The binder covers a patch of β-strands on glycine cleavage system protein H from a Candidatus Bathyarchaeota archaeon, along with the helices and loops beside it. Exposed leucine, valine and phenylalanine side chains lie here among charged residues, many of them arginines. The binder is a 125-residue nanobody, and each chain is numbered sequentially, without an antibody numbering scheme. All structures and binding effects are computed rather than measured, and may be mistaken.

Target sequence: MPTWETISIQKRLLEEVESLVRKGYYLCVSEFVTEAVQNLLEKIWRERKRLLYTRKHAWIENALGKTRVGLSEYAAKRLKTIIDVRTGDTGQIIKQGEPLALLETTSNRLFVLFSPVSGKINRVNERVLEEPYLINEDAYGVGWIVEISPLNFEIEKEQLLKFEDYNNWVNSLQGRLLQR

Starting design: DVQLVESGGGLVNPGGSLRLSCAASGRTFSTNNMGWFRQAPGKEREFVVAINPDGRIIDAVSLEGRFTISRDNAKNTVYLQINSLRPEDTAVYYCASDSSGFRRSRLVYGDADYWGQGTLVTVSS

This is the structural model for those sequences.
Amino acid sequence: MPTWETISIQKRLLEEVESLVRKGYYLCVSEFVTEAVQNLLEKIWRERKRLLYTRKHAWIENALGKTRVGLSEYAAKRLKTIIDVRTGDTGQIIKQGEPLALLETTSNRLFVLFSPVSGKINRVNERVLEEPYLINEDAYGVGWIVEISPLNFEIEKEQLLKFEDYNNWVNSLQGRLLQR
Amino acid sequence: DVQLVESGGGLVNPGGSLRLSCAASGRTFSTNNMGWFRQAPGKEREFVVAINPDGRIIDAVSLEGRFTISRDNAKNTVYLQINSLRPEDTAVYYCASDSSGFRRSRLVYGDADYWGQGTLVTVSS
């Protein structure tokens, strides 16, 4: 049996949902809210499942051709506010595991992001260079750092983690801390 | 002319701790970045962590905080405290130094002006 909990939502939004129920689009408010939450959760998981990850917290799009690379959400949250980003240059060839970017944080620390694959840097996200905090705000979206053309993606991607394995890795770190 | 000598390696049980030391001779310590690398059997040497003259840190290995680097400029010594040791931490640990600026440190690329001979850390399985 599923358990139920109550939540607060803005009255304006509730009134819009109630209007849809009155018009017969939905049986009740709970049906609408349940469907909306399920759809949003599926979208969030689908977006993360399109990425591959390293244990050093890089992500890359699992896509053909030019693909984006960035820092995982987990790492971005633990590094606190990122205030400066230095990357490789457009046109540069990088090997898998070589430094791709250096991230300076408000904690006066420099974090090294290593490339998940060998490839050529096609372009750097100029918006992130000007607004580094976008990495913290939207790590998997507008917070991408470079676009790379992989040289050996089909072979090198076998060393990368799918979201479920990366998430399990990260959760095992937190679980060990909680089990003290 | 400049020598880096590591010490503090040994055999430890999982969950234990070790403090590695790297003593520098010569005049480079107070102006250089100091860092630690490790090389597990059959693997390439990898950058672990570094500290600049002002105490700022470059971190590459983990965000979980098991590795703590510090320096003592009076003793020309850099330290690496390794806590919660695991079998995968078994490696030869190398001290290294470069004179580059903090953001341009060559240590992250596996390059250094000076290298130590290494100290072996073995974590029993």

In the starting model, binder CDR2 residues I57 and D59 form backbone hydrogen bonds with the target strand carrying L110 and V112. Binder framework residue L63 sits against a neighboring helix, while CDR3 reaches target R86, P99 and L110. Each design is compared with its parent, the best design up to that point.

The first design combines R56I and I57V in CDR2, and its affinity in silico improves over the parent. Binder R56 forms a salt bridge with target E104 and both packs against and hydrogen-bonds to target N108, whereas I56 only grazes N108. Binder V57 keeps the backbone bond to target L110 and adds packing against target R109. Elsewhere, binder L63 gains contact with target Y74, and binder E88 pairs with target R176. The arginine's polar contacts thus appear dispensable, although neither edit can be credited alone. Both are carried forward.

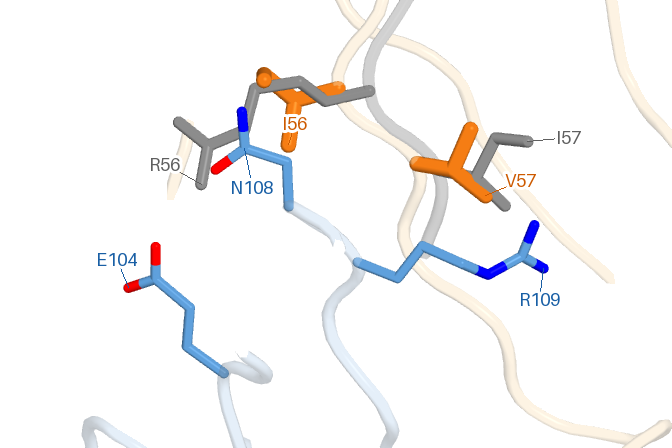
R56I and I57V with target E104, N108 and R109, showing old side chains in gray, new ones in orange and target residues in blue. Each close-up shows one of several predicted models, with close polar atoms joined by dashes; the text goes by what most predictions agree on, which may be fewer bonds.

For D59F, also in CDR2, the prediction reads as a large loss in affinity. Binder D59 makes a salt bridge with target R109 while its backbone bonds to target L110 and V112. With phenylalanine, no reliable binding arrangement emerges. Lost charge and added bulk could both contribute, and the parent is retained.

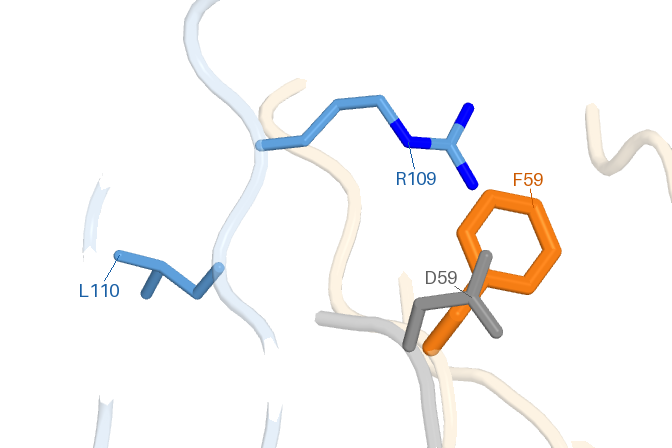
D59F laid onto the parent's pose, with target R109 and L110.

With D59E, affinity for the target is expected to fall sharply. Glutamate preserves the salt bridge and backbone bonds and adds packing against target F111. Binder F47 and V61 also gain contacts, but binder L63 loses those with target H57, Y74 and A75. The extra methylene may shift how the framework sits, which suggests that negative charge alone is insufficient. D59 stays.

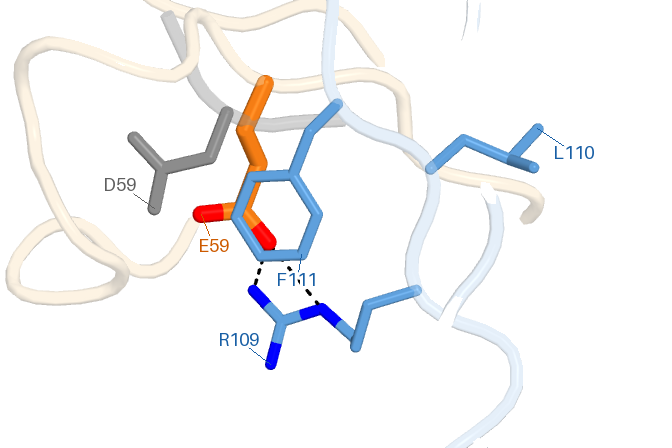
D59E with target R109, L110 and F111.

Owing to Y109I in CDR3, the modelled complex weakens greatly. Binder Y109 rests against target loop residue P99, whereas the isoleucine design cannot be placed with confidence. Aromatic rings often stack well on proline, and a branched aliphatic side chain may be a poor substitute. The edit is dropped.

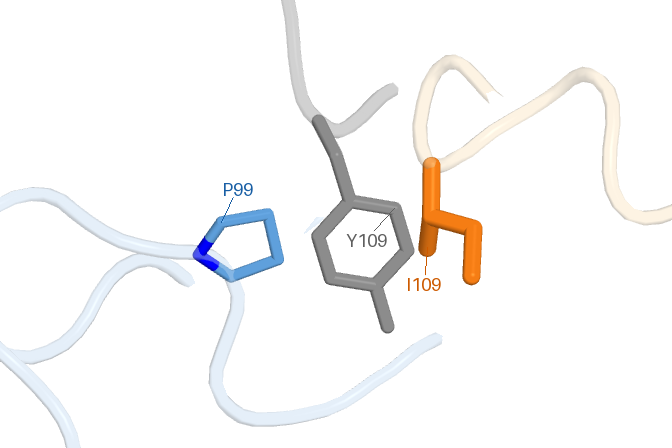
Y109I with target P99.

Calculations indicate that D59V strongly disfavors complex formation. Valine is close to aspartate in size, but it is β-branched and cannot form the salt bridge with target R109. The design has no dependable pose, so excess bulk is unlikely to be the only difficulty at this position. The parent stands.

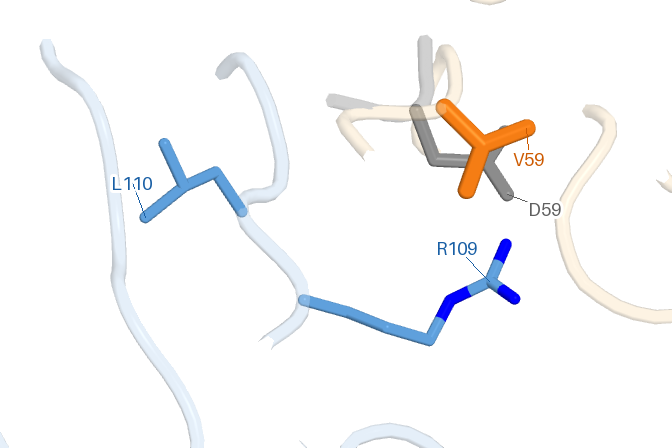
D59V laid onto the parent's pose, with target R109 and L110.

Against the target, the I58V form is predicted to perform on a par with the parent. Either side chain at this CDR2 position packs against target L110, so the contact seems to tolerate the loss of a methyl group. With no clear gain, I58 is kept.

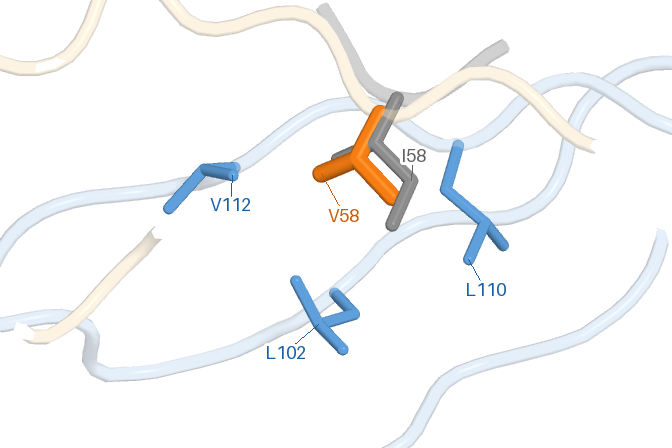
I58V with target L102, L110 and V112.

In silico, the affinity of the Y109T design declines relative to the parent. Threonine still touches target P99, and binder E64 gains contact with target L177, but the small side chain probably replaces only part of the ring's surface. The contacts do not explain why threonine costs less than isoleucine. Binder Y109 is retained.

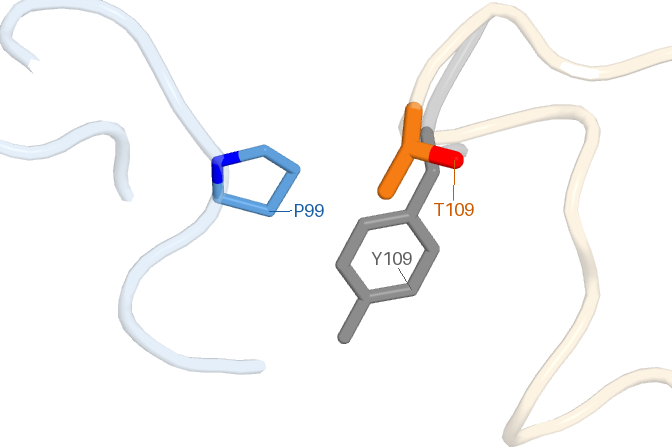
Y109T with target P99.

The computed verdict on I56V with I58R is a large loss in affinity. In the parent's CDR2, I56 makes only glancing contact with target N108, and I58 lies against target L110. The edited binder finds no convincing pose. Placing a positive charge against a leucine and near target R109 is a plausible cause, but the two edits are not tested separately. Neither is kept.

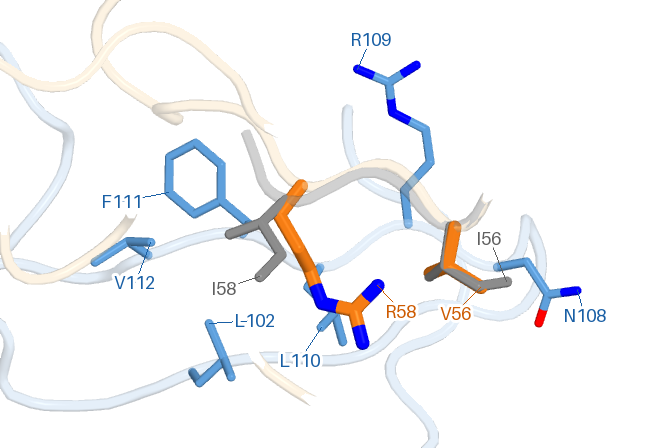
I56V and I58R laid onto the parent's pose, with target L102, N108, R109, L110, F111 and V112.

With D59N, predicted affinity drops steeply. Asparagine nearly matches aspartate in shape but lacks the charge that pairs with target R109, and the complex is no longer modelled reliably. Taken with D59E, this suggests that the site needs both a negative charge and a short reach. The parent is unchanged.

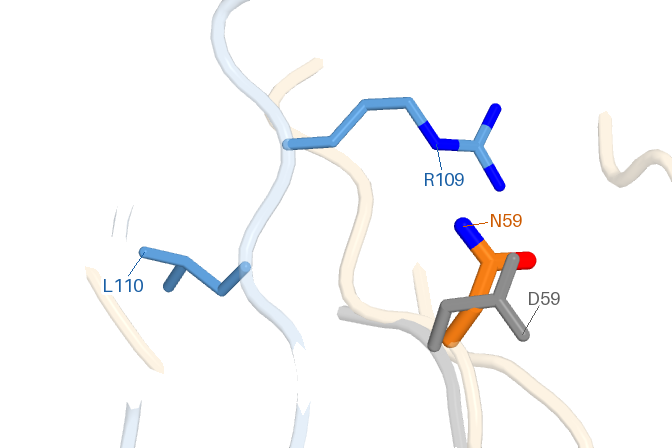
D59N laid onto the parent's pose, with target R109 and L110.

As a result of R104W in CDR3, the complex is predicted to weaken. Binder R104 lies near the like charge of target R86, and tryptophan replaces that pairing with packing against target R86 and L102. However, binder F102 loses contact with target L110. The large ring may disturb the loop at a cost that exceeds its local benefit. The edit is discarded.

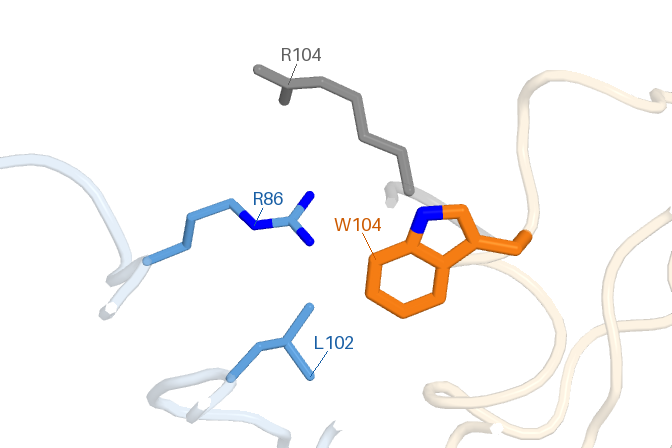
R104W with target R86 and L102, the parent binder laid onto the new pose.

Calculations indicate that V108L, also in CDR3, favors complex formation. Binder V108 touches target P99 and V112, and leucine keeps only the P99 contact. Binder I58 now meets target V112, and binder Y109 reaches target E98. Meanwhile, binder F102 leaves target L110, and binder R103 loses its salt bridge with target E104. The longer side chain may let neighboring residues settle into better packing overall. This design becomes the parent.

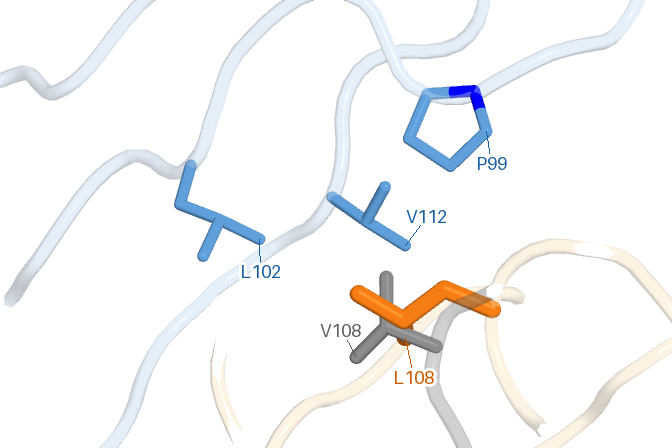
V108L with target P99, L102 and V112.

Against the target, the form carrying V57I and Y109R is predicted to perform worse than the parent. Restoring isoleucine at binder position 57 preserves the packing against target R109 and the backbone bond to target L110. The new CDR3 arginine still touches target P99 and forms a salt bridge with target E98, where tyrosine simply packs. That bridge may not make up for the lost ring, although V57I could share responsibility. Neither edit is carried forward.

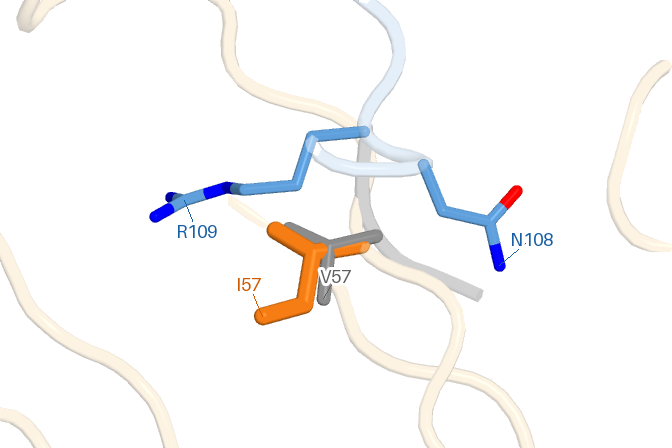
V57I with target N108 and R109.

In silico, the affinity of the R103Y design improves over the parent. Binder R103 in CDR3 packs against target R86, L102 and L110, which puts its positive charge near that of R86. Tyrosine keeps the same partners without the charge. Relief of repulsion is a likely explanation, particularly as the arginine no longer pairs with target E104 in this parent. The edit is adopted.

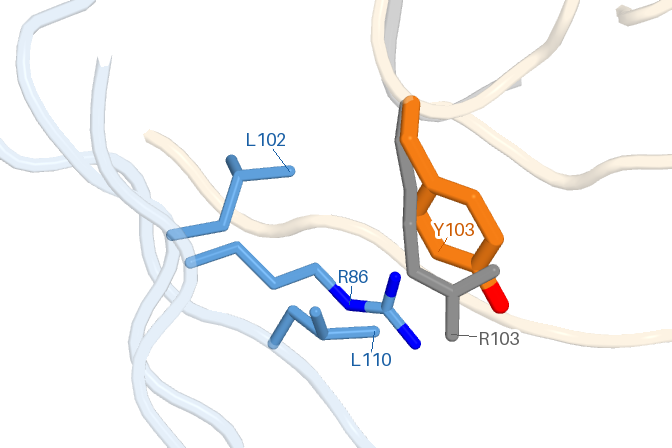
R103Y with target R86, L102 and L110.

For D59P with L108I, the prediction points to a large loss in affinity. In the parent, binder D59 holds the target strand and binder L108 touches target P99 and L102, but the new design has no trustworthy placement. Proline removes both the charge and the backbone NH available for strand pairing, while isoleucine moves the branch at position 108 closer to the backbone. The other D59 edits make proline the likelier cause, though its effect is not isolated. Both edits are dropped.

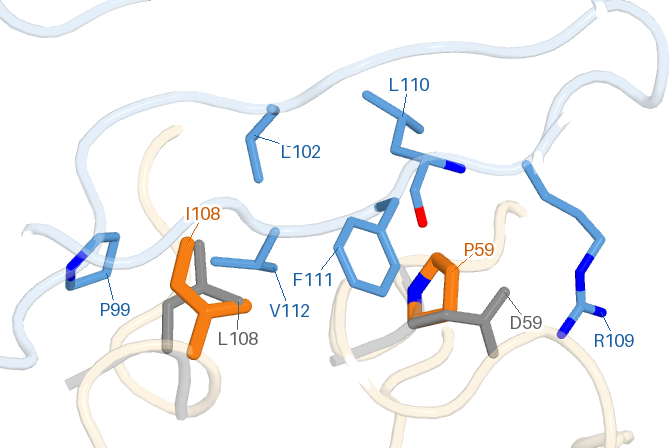
D59P and L108I laid onto the parent's pose, with target P99, L102, R109, L110, F111 and V112.

With Y103F and Y109L together in CDR3, affinity is expected to decrease greatly. Binder F103 keeps contact with target R86 and L102 but loses target L110. Binder L109 keeps target E98 but loses target P99. Each position gives up some packing, so the loss cannot be assigned to the missing hydroxyl at 103 or the missing ring at 109. Both tyrosines stay.

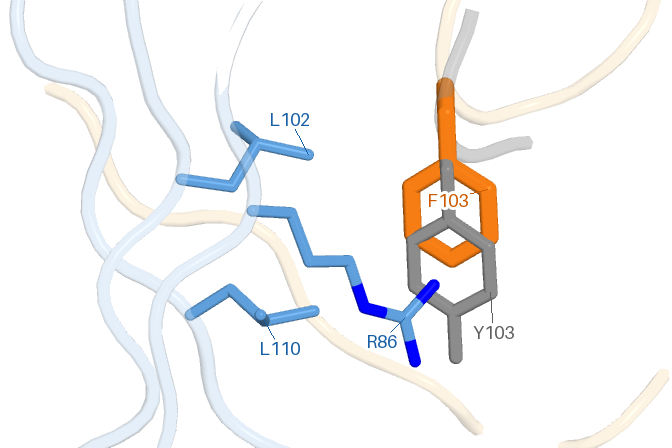
Y103F with target R86, L102 and L110.

Owing to D59Y, the modelled complex weakens severely. A large neutral ring replaces the carboxylate that pairs with target R109, and no reliable pose results. As the outcome resembles that of phenylalanine, a hydroxyl appears unable to stand in for the short acidic side chain. The parent is retained.

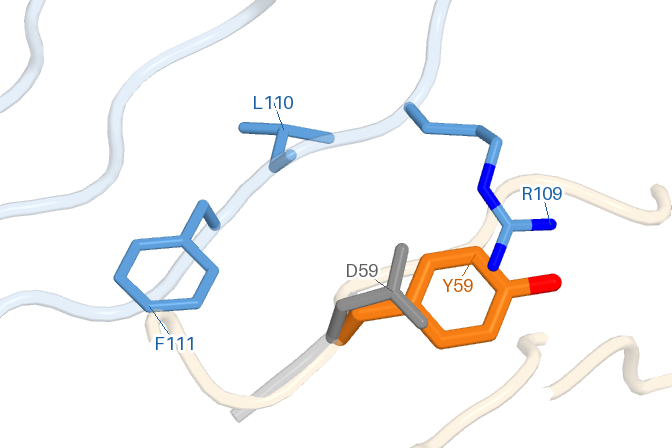
D59Y laid onto the parent's pose, with target R109, L110 and F111.

The best design overall carries R56I, I57V, V108L and R103Y. It is predicted to bind far better than the starting design, and its interface is modelled with confidence.

Final design: DVQLVESGGGLVNPGGSLRLSCAASGRTFSTNNMGWFRQAPGKEREFVVAINPDGIVIDAVSLEGRFTISRDNAKNTVYLQINSLRPEDTAVYYCASDSSGFYRSRLLYGDADYWGQGTLVTVSS

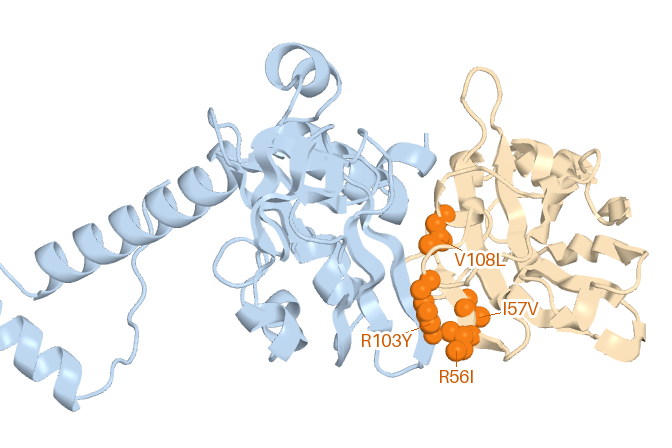
The whole final complex, with the target in pale blue, the binder in pale orange and side chains that differ from the start as orange spheres.

The predictions favor a binder whose CDR2 pairs its backbone with target L110 and V112 and presents aspartate at position 59 to target R109. Every design that replaces this aspartate fares far worse, even with glutamate or asparagine. Beside it, the favored side chains are aliphatic: I56 and V57, supported as a pair, and isoleucine or valine at 58 against target L110. In the final model, binder framework residue L63 nestles among target H57, Y74, A75, R78, L79 and F111, while binder E46 and E64 pair with target K56 and R78, respectively. No edit tests these framework positions.

In CDR3, the predictions favor a neutral tyrosine at 103 across target R86, L102 and L110, leucine at 108 against target P99 and L102, and tyrosine at 109 against target E98 and P99. They argue against replacing binder D59 or Y109, against tryptophan at 104 and, less certainly, against arginine at 58. A new contact or salt bridge is not enough to predict a gain on this surface, where the favored side chains appear to be those that fit well with the surrounding packing.